# Fitting a minibinder to the helical face of a RelE/ParE toxin

A lone tyrosine is the only aromatic residue in this binding site, a helical surface where small and oily side chains lie among charged ones. The target is a bacterial RelE/ParE family toxin from a type II toxin-antitoxin system, and the binder is a 66-residue miniprotein.

Target sequence: MRYDVILRAKARDEAVEAARYIAEHASLEAALRWYEGFEDTVGALSTMPARFSLARENGAVAGCELRQVIFKSHRVIFTICARQVHILHIRHVARAVLEGGDLEL

Starting binder: MSKEEKKERFIKEAKELIEELKKKKGEEAKRLERWIELALELAERGYDFEKMAKVFEKAKEVIKEN

Here is the predicted structure of the unmutated complex.
């Protein structure tokens, strides 16, 4: 069974900001390749997305099961609804856990 | 040429490269199209667009080969 993967605006902005950070602190090529890997990781969620662990943020929003997949040093936070996977946030693993009021839905 | 004028030229050139790359076949052309699209996003967020010359030169080479 395949899911439609939806990269929400906030998550896209966070992914581009992560790429910008890599470009500034490593190199443009590293940032471009990182973003390719990020896109591949997100695309793979079209199949069996529930195989990934619950996020630490799970339970912060009633009725919303939050899962995550790790890509490099970043957490890709998503939820599964019907036949859709919604990518909600991209956060560096060193950043604090999101609170319910900070979650973009 | 002011920095603002250089940035406007950069954006215009990037959009032209994207349109040309869409006409090409092959994985390298598709990769470079996505790379140029991201480069535009980075430049809008303040990344120094002058550091993107190598990526643009690679795109131009791919466009010429077909």
């Amino acid at each position: 069974m395949r899911y439609d993967v939806i990269l929400r605006a906030k998550a896209r902005d966070e992914a581009v900001e992560a790429a910008r950070y890599i470009a500034e602190h490593a190199s443009l090529e590293a940032a471009l390749r990182w973003y390719e890997g990020f896109e591949d990781t997100v695309g793979a969620l079209s199949t069996m997305p529930a195989r990934f662990s619950l996020a630490r943020e799970n339970g912060a929003v009633a009725g919303c099961e939050l899962r995550q997949v790790i890509f490099k040093s970043h957490r890709v936070i998503f939820t599964i609804c019907a036949r859709q996977v919604h990518i909600l946030h991209i956060r560096h693993v060193a950043r604090a856990v999101l609170e319910g009021g900070d979650l973009e839905l | 040429m002011s920095k603002e004028e250089k940035k406007e030229r950069f954006i215009k050139e990037a959009k032209e490269l994207i349109e040309e790359l869409k006409k090409k076949k092959g994985e390298e052309a598709k990769r470079l199209e996505r790379w140029i699209e991201l480069a535009l996003e980075l430049a809008e967020r303040g990344y120094d667009f002058e550091k993107m010359a190598k990526v643009f030169e690679k795109a131009k080479e791919v466009i010429k080969e077909n």

Every structure and outcome here is a computed prediction, with no experiment behind it.

The binder's second helix lays Trp35, Leu38 and Leu42 across the site, with Tyr47 following in a loop. Its Arg31, Arg34, Glu41 and Arg45 form salt bridges. Each trial alters the baseline, meaning the best design so far. Substitutions are always in the binder, and the toxin's residues are marked "target".

## Trial 1

Q: With isoleucine in place of Leu38, phenylalanine in place of Leu42 and lysine in place of Arg45, would the binder hold less well than the baseline?

A: Yes, far less well, by prediction. Leu38 originally touches target Val16, Leu32 and Tyr35, Leu42 meets target Ala19 and Arg20, and Arg45 pairs with target Asp13. The variant finds no reliable placement. Since oiliness and charge are preserved, shape may matter.

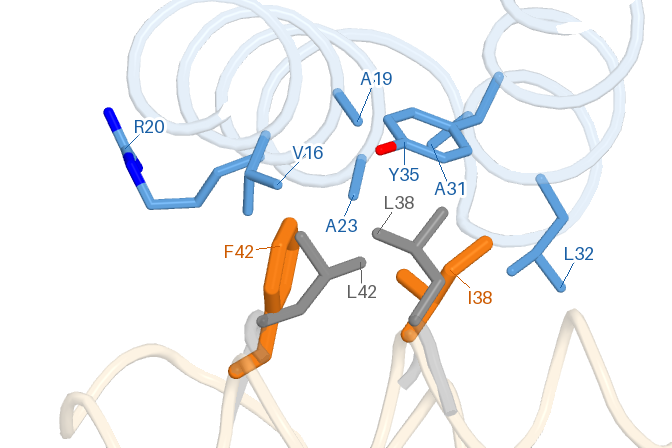
Phe42 and Ile38, overlaid on the earlier pose near target Ala19 and Tyr35, with old side chains gray, new ones orange and target residues blue. Dashes in these pictures mark polar contacts in a single prediction; the description keeps to bonds found in a majority of the models.

## Trial 2

Q: What do lysine in place of Trp35, methionine in place of Leu38 and histidine in place of Arg45 do to the complex?

A: They weaken it greatly in the model. Trp35 lies against target Leu32 and Arg33 and hydrogen-bonds to target Glu36, whereas lysine only grazes that glutamate. The binder shifts, Met38 trades target Leu32 for Ala19, and His45 leaves target Asp13 for Ala23. Losing the broad ring may loosen the register.

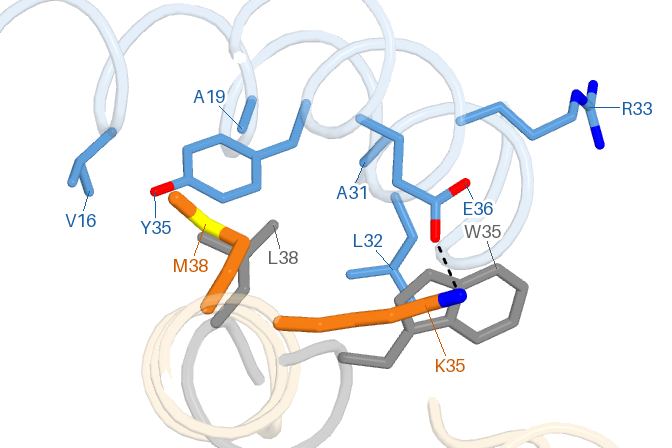
Met38 and Lys35 with target Leu32, Arg33, Tyr35 and Glu36.

## Trial 3

Q: How does predicted affinity respond to valine in place of Leu38, alanine in place of Leu42 and glutamate in place of Asp48?

A: It falls steeply, and no dependable pose emerges. Asp48 has no steady contact to lose, so suspicion rests on trimming both central leucines together, which removes nonpolar surface.

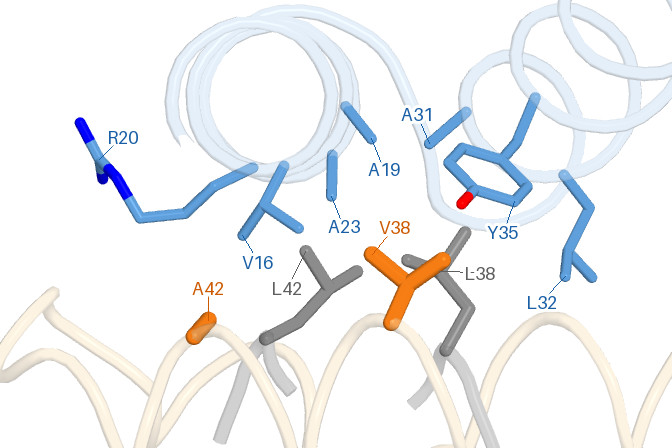
Val38 and Ala42 with target Val16, Ala19 and Tyr35.

## Trial 4

Q: Would lysine in place of Arg31, phenylalanine in place of Leu42 and glycine in place of Tyr47 make binding weaker or stronger?

A: Much weaker, the model suggests. In the baseline, Arg31 pairs with target Glu36, and Tyr47 covers target Ala23, Glu24 and Leu28. Glycine offers no such cover, but without a trustworthy pose the blame cannot be divided.

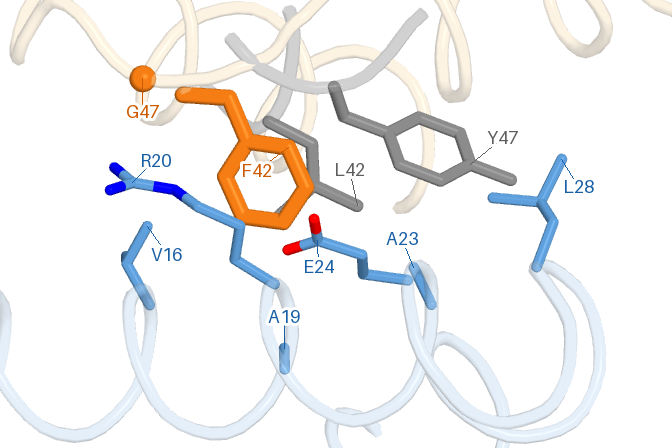
Phe42 and Gly47 with target Arg20, Ala23, Glu24 and Leu28.

## Trial 5

Q: With glutamine in place of Tyr47, does the binder attach better than before?

A: No, it is predicted to attach far less well. This substitution alone leaves the docking uncertain. A flexible, polar amide is probably a poor stand-in for a flat ring over target Ala23 and Leu28.

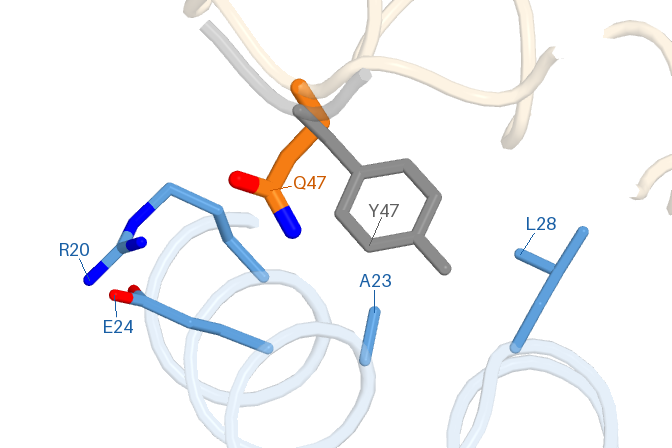
Gln47 with target Ala23, Glu24 and Leu28.

## Trial 6

Q: Do asparagine in place of Arg34, tyrosine in place of Gly46 and isoleucine in place of Tyr47 make a weaker or stronger partner?

A: Far weaker, by prediction, with no convincing pose. Asparagine lacks the charge for Arg34's salt bridge to target Glu39. Gly46 has no steady contact, and a ring there evidently cannot rescue this combination.

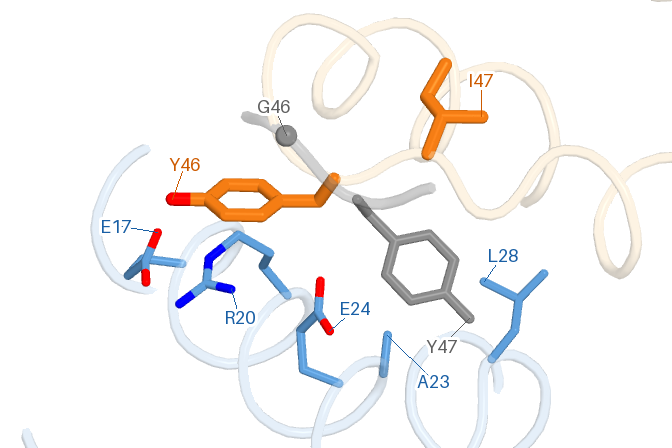
Ile47 and Tyr46, overlaid on the earlier pose near target Arg20, Ala23 and Glu24.

## Trial 7

Q: With tyrosine in place of Leu38, isoleucine in place of Leu42 and threonine in place of Tyr47, would the binder hold less well?

A: Yes, much less well in the model. Tyr38 leaves target Val16 and hydrogen-bonds to target Glu39, while Arg34 loses its bridge to that residue. Ile42 keeps leucine's contacts, but Thr47 merely brushes target Arg20 and Glu24. The missing loop ring is again a plausible cost.

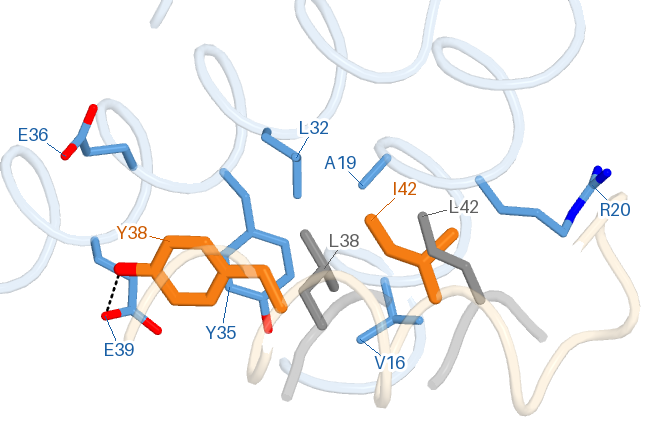
Tyr38 and Ile42 with target Ala19, Arg20, Tyr35 and Glu39.

## Trial 8

Q: What does phenylalanine in place of the binder's Leu32 do to the complex?

A: It strengthens the modelled complex and becomes the baseline. Neither side chain steadily touches the target, yet Trp35 gains target Glu29, Glu41 gains target Val16, and Val55 reaches target Leu32. The larger residue may act indirectly, adjusting how the binder's helices sit.

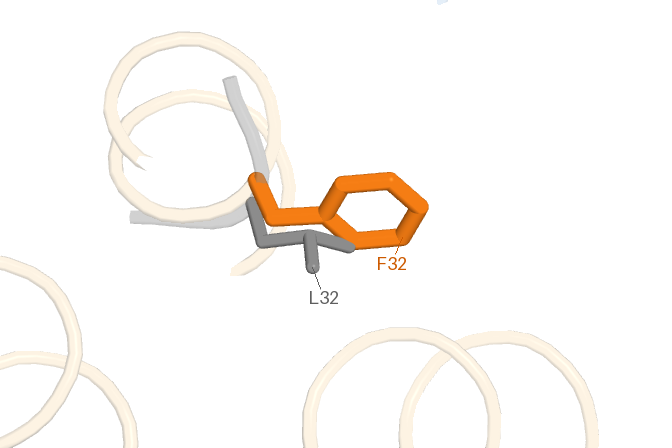
Phe32, with no target residue close enough to draw.

## Trial 9

Q: How does predicted affinity respond to leucine in place of Glu41, tyrosine in place of Met52 and valine in place of Ala53?

A: It drops sharply, and the placement becomes unreliable. Leucine cannot keep Glu41's bridge to target Arg12, Met52 normally rests on target Leu28, and Ala53 has no lasting contact. The contacts do not single out a cause.

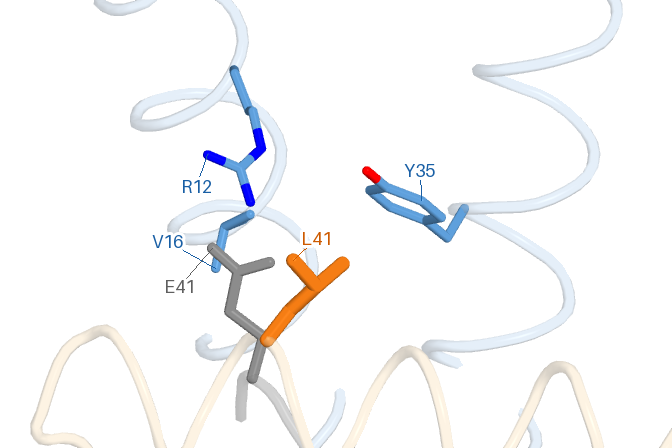
Leu41 with target Arg12, Val16 and Tyr35.

## Trial 10

Q: Would leucine in place of Arg31, methionine in place of Leu42 and arginine in place of Lys51 make binding weaker or stronger?

A: Far weaker, by prediction, with no settled pose. Lys51 only skims target Leu28, so likelier costs are Arg31's bridge to target Glu36 and Leu42's fit against target Ala19 and Arg20.

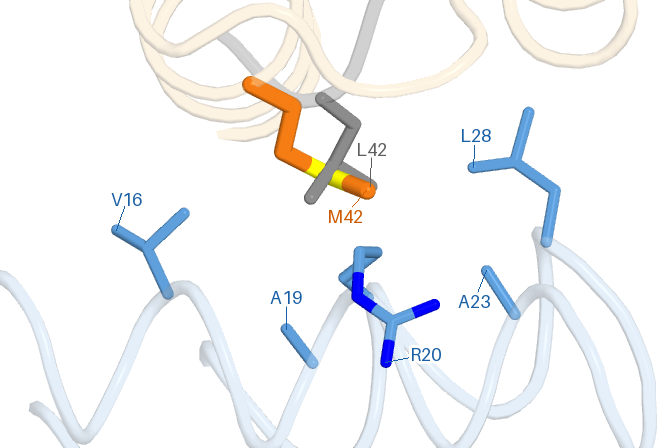
Met42 with target Ala19, Arg20 and Ala23.

## Trial 11

Q: With histidine in place of Arg45, does the binder attach better?

A: No, it is predicted to attach less well. Histidine stays on target Val16, removes a like charge near target Arg12 and makes a backbone hydrogen bond with target Arg20. But the bridge to target Asp13 goes, as does one from Arg34 to target Glu36, and those losses may outweigh the gains.

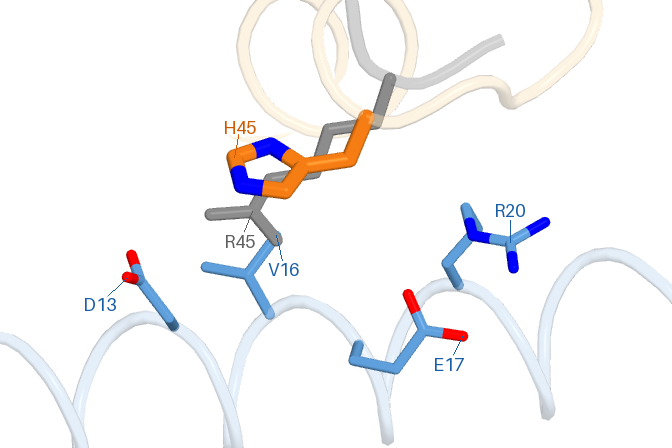
His45 with target Asp13, Val16, Glu17 and Arg20.

## Trial 12

Q: Do leucine in place of Glu41, histidine in place of Arg45 and leucine in place of Phe56 make a weaker or stronger partner?

A: Stronger, the model indicates, and all three enter the baseline. Leu41 gives up the salt bridge but lies against target Arg12 and Val16. His45 now touches target Asp13 and Val16 and hydrogen-bonds to target Glu17 and Arg20, while Arg34 gains a bridge to target Asp40. Position 56 has no steady contact either way. Histidine loses ground on its own, so its value seems to depend on the accompanying substitutions.

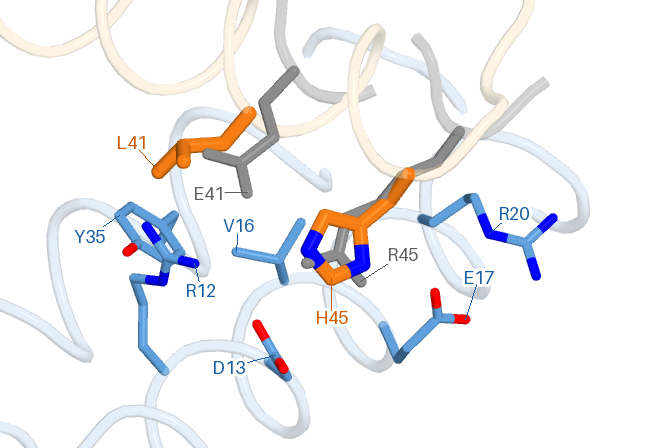
His45 and Leu41 with target Arg12, Asp13, Val16, Glu17 and Arg20.

## Trial 13

Q: With serine in place of Arg31, phenylalanine in place of Leu38 and threonine in place of Glu44, would the binder hold less well?

A: Yes, less well, by prediction. Phe38 adds target Ala31 to leucine's contacts, and position 44 stays off the interface. However, Ser31 loses the bridge to target Glu36, and Arg34 swaps target Asp40 for that glutamate. Extra nonpolar contact apparently does not make up the difference.

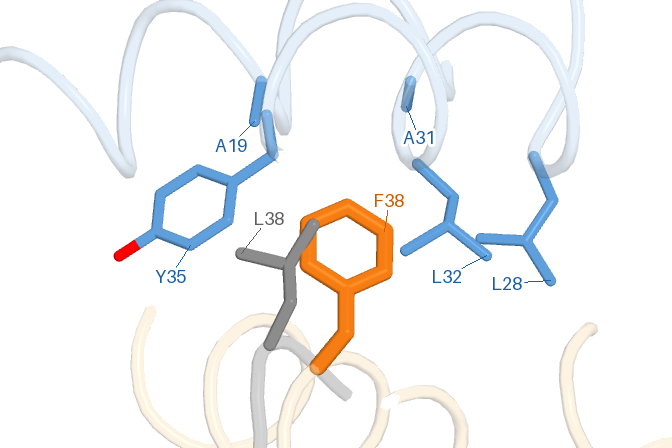
Phe38 with target Ala19, Ala31, Leu32 and Tyr35.

## Trial 14

Q: What do serine in place of Leu38, valine in place of Leu41 and arginine in place of Tyr47 do to the complex?

A: They weaken the predicted complex severely, leaving no credible pose. Two nonpolar contacts shrink, one turning polar, and a positive charge replaces the ring beside target Arg20. Any of these could hurt.

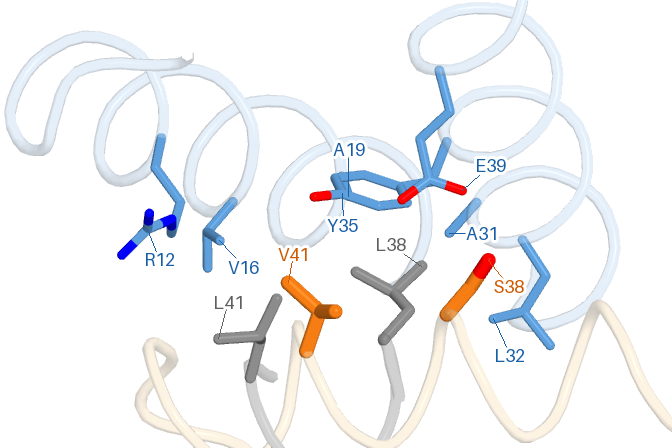
Ser38 and Val41 with target Val16, Ala19 and Tyr35.

## Trial 15

Q: How does predicted affinity respond to lysine in place of Glu37, alanine in place of Leu38 and serine in place of Lys54?

A: It rises, and all three are carried forward. Ala38 keeps only target Tyr35, giving up target Ala19 and Leu32. Leu41 now reaches that tyrosine too, and Arg34 regains its bridge to target Glu36. Positions 37 and 54 make no steady contact before or after. Small, helix-friendly alanine may let its neighbors settle, and Lys37 may suit the acidic surface, but neither is tested alone.

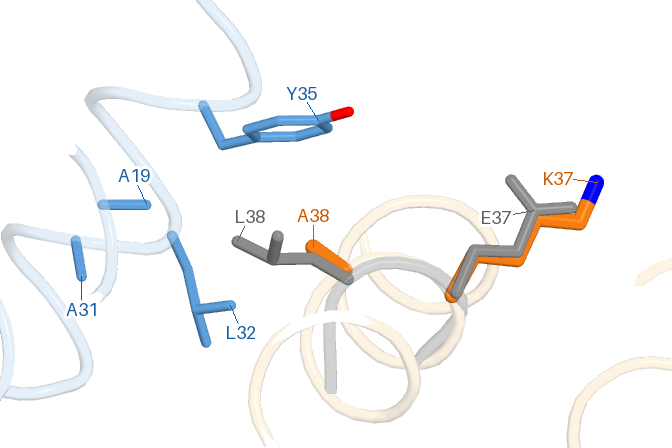
Ala38 and Lys37 with target Ala19, Leu32 and Tyr35.

## Trial 16

Q: Would isoleucine in place of Leu42 make binding weaker or stronger?

A: Probably neither: the predictions are roughly equal, and the baseline keeps leucine. Both isomers meet target Ala19 and Arg20. His45 loses hydrogen bonds to target Asp13 and Arg20, and Tyr47 slips off target Arg20, at little apparent cost.

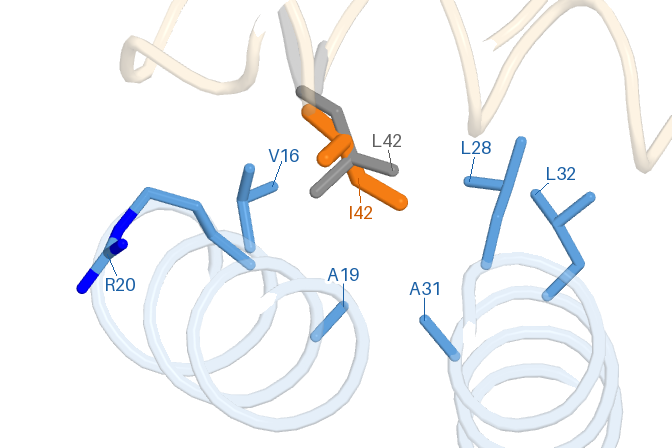
Ile42 with target Val16, Ala19 and Arg20.

## Trial 17

Q: With lysine in place of Arg31, lysine in place of Arg34 and proline in place of Ala38, does the binder attach better?

A: No, far less well in the model. Lys31 loses target Glu36. Where Arg34 bridges target Glu36, Glu39 and Asp40, Lys34 bridges only the aspartate, perhaps because it lacks arginine's broad, forked tip. Pro38 touches target Leu32 and Tyr35, but proline tends to distort helices.

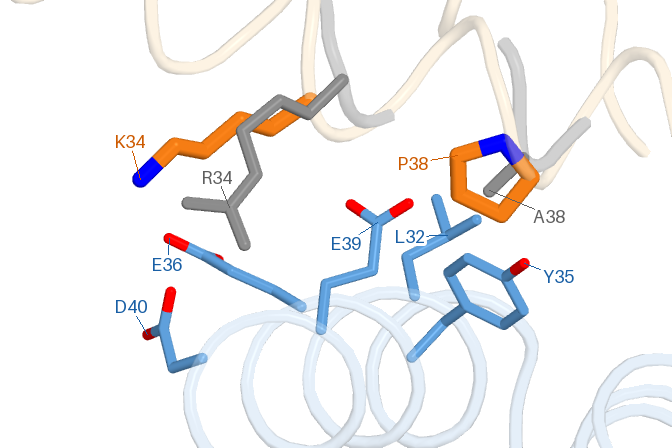
Lys34 and Pro38 with target Tyr35, Glu36, Glu39 and Asp40.

## What this target wants

The best design comes from trial 15 and combines Phe32, Lys37, Ala38, Leu41, His45, Ser54 and Leu56. Its modelled interface is confident, and it is predicted to bind far better than the starting design.

Final binder: MSKEEKKERFIKEAKELIEELKKKKGEEAKRFERWIKAALLLAEHGYDFEKMASVLEKAKEVIKEN

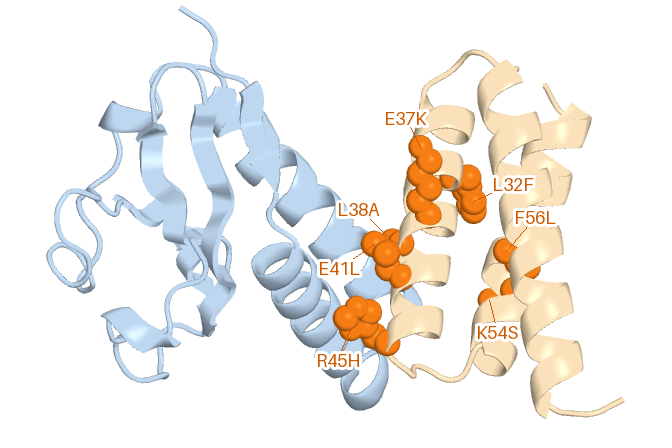
The final complex, target pale blue and binder pale orange, with side chains that differ from the start as orange spheres.

The predictions favor a nonpolar center. Trp35 lies over target Leu32 and Arg33, Ala38 and Leu41 meet target Tyr35, and leucine or isoleucine at 42 covers target Ala19 and Arg20. Met52 and Val55 add cover around target Leu28, and Phe32 helps without steady contact.

At one end, the predictions favor arginines at 31 and 34, facing the acidic patch of target Glu36, Glu39 and Asp40. At the other, they favor the ring of Tyr47 over target Arg20, Ala23 and Glu24. His45 suits target Asp13 and Glu17, but is favored only alongside Leu41 and Leu56.

The clearest thing to avoid is replacing Tyr47, since every variant that does so fares far worse. Replacing Trp35 or the arginines at 31 and 34, or putting a ring or proline at 38, also looks unfavorable, though that evidence comes only from combined substitutions.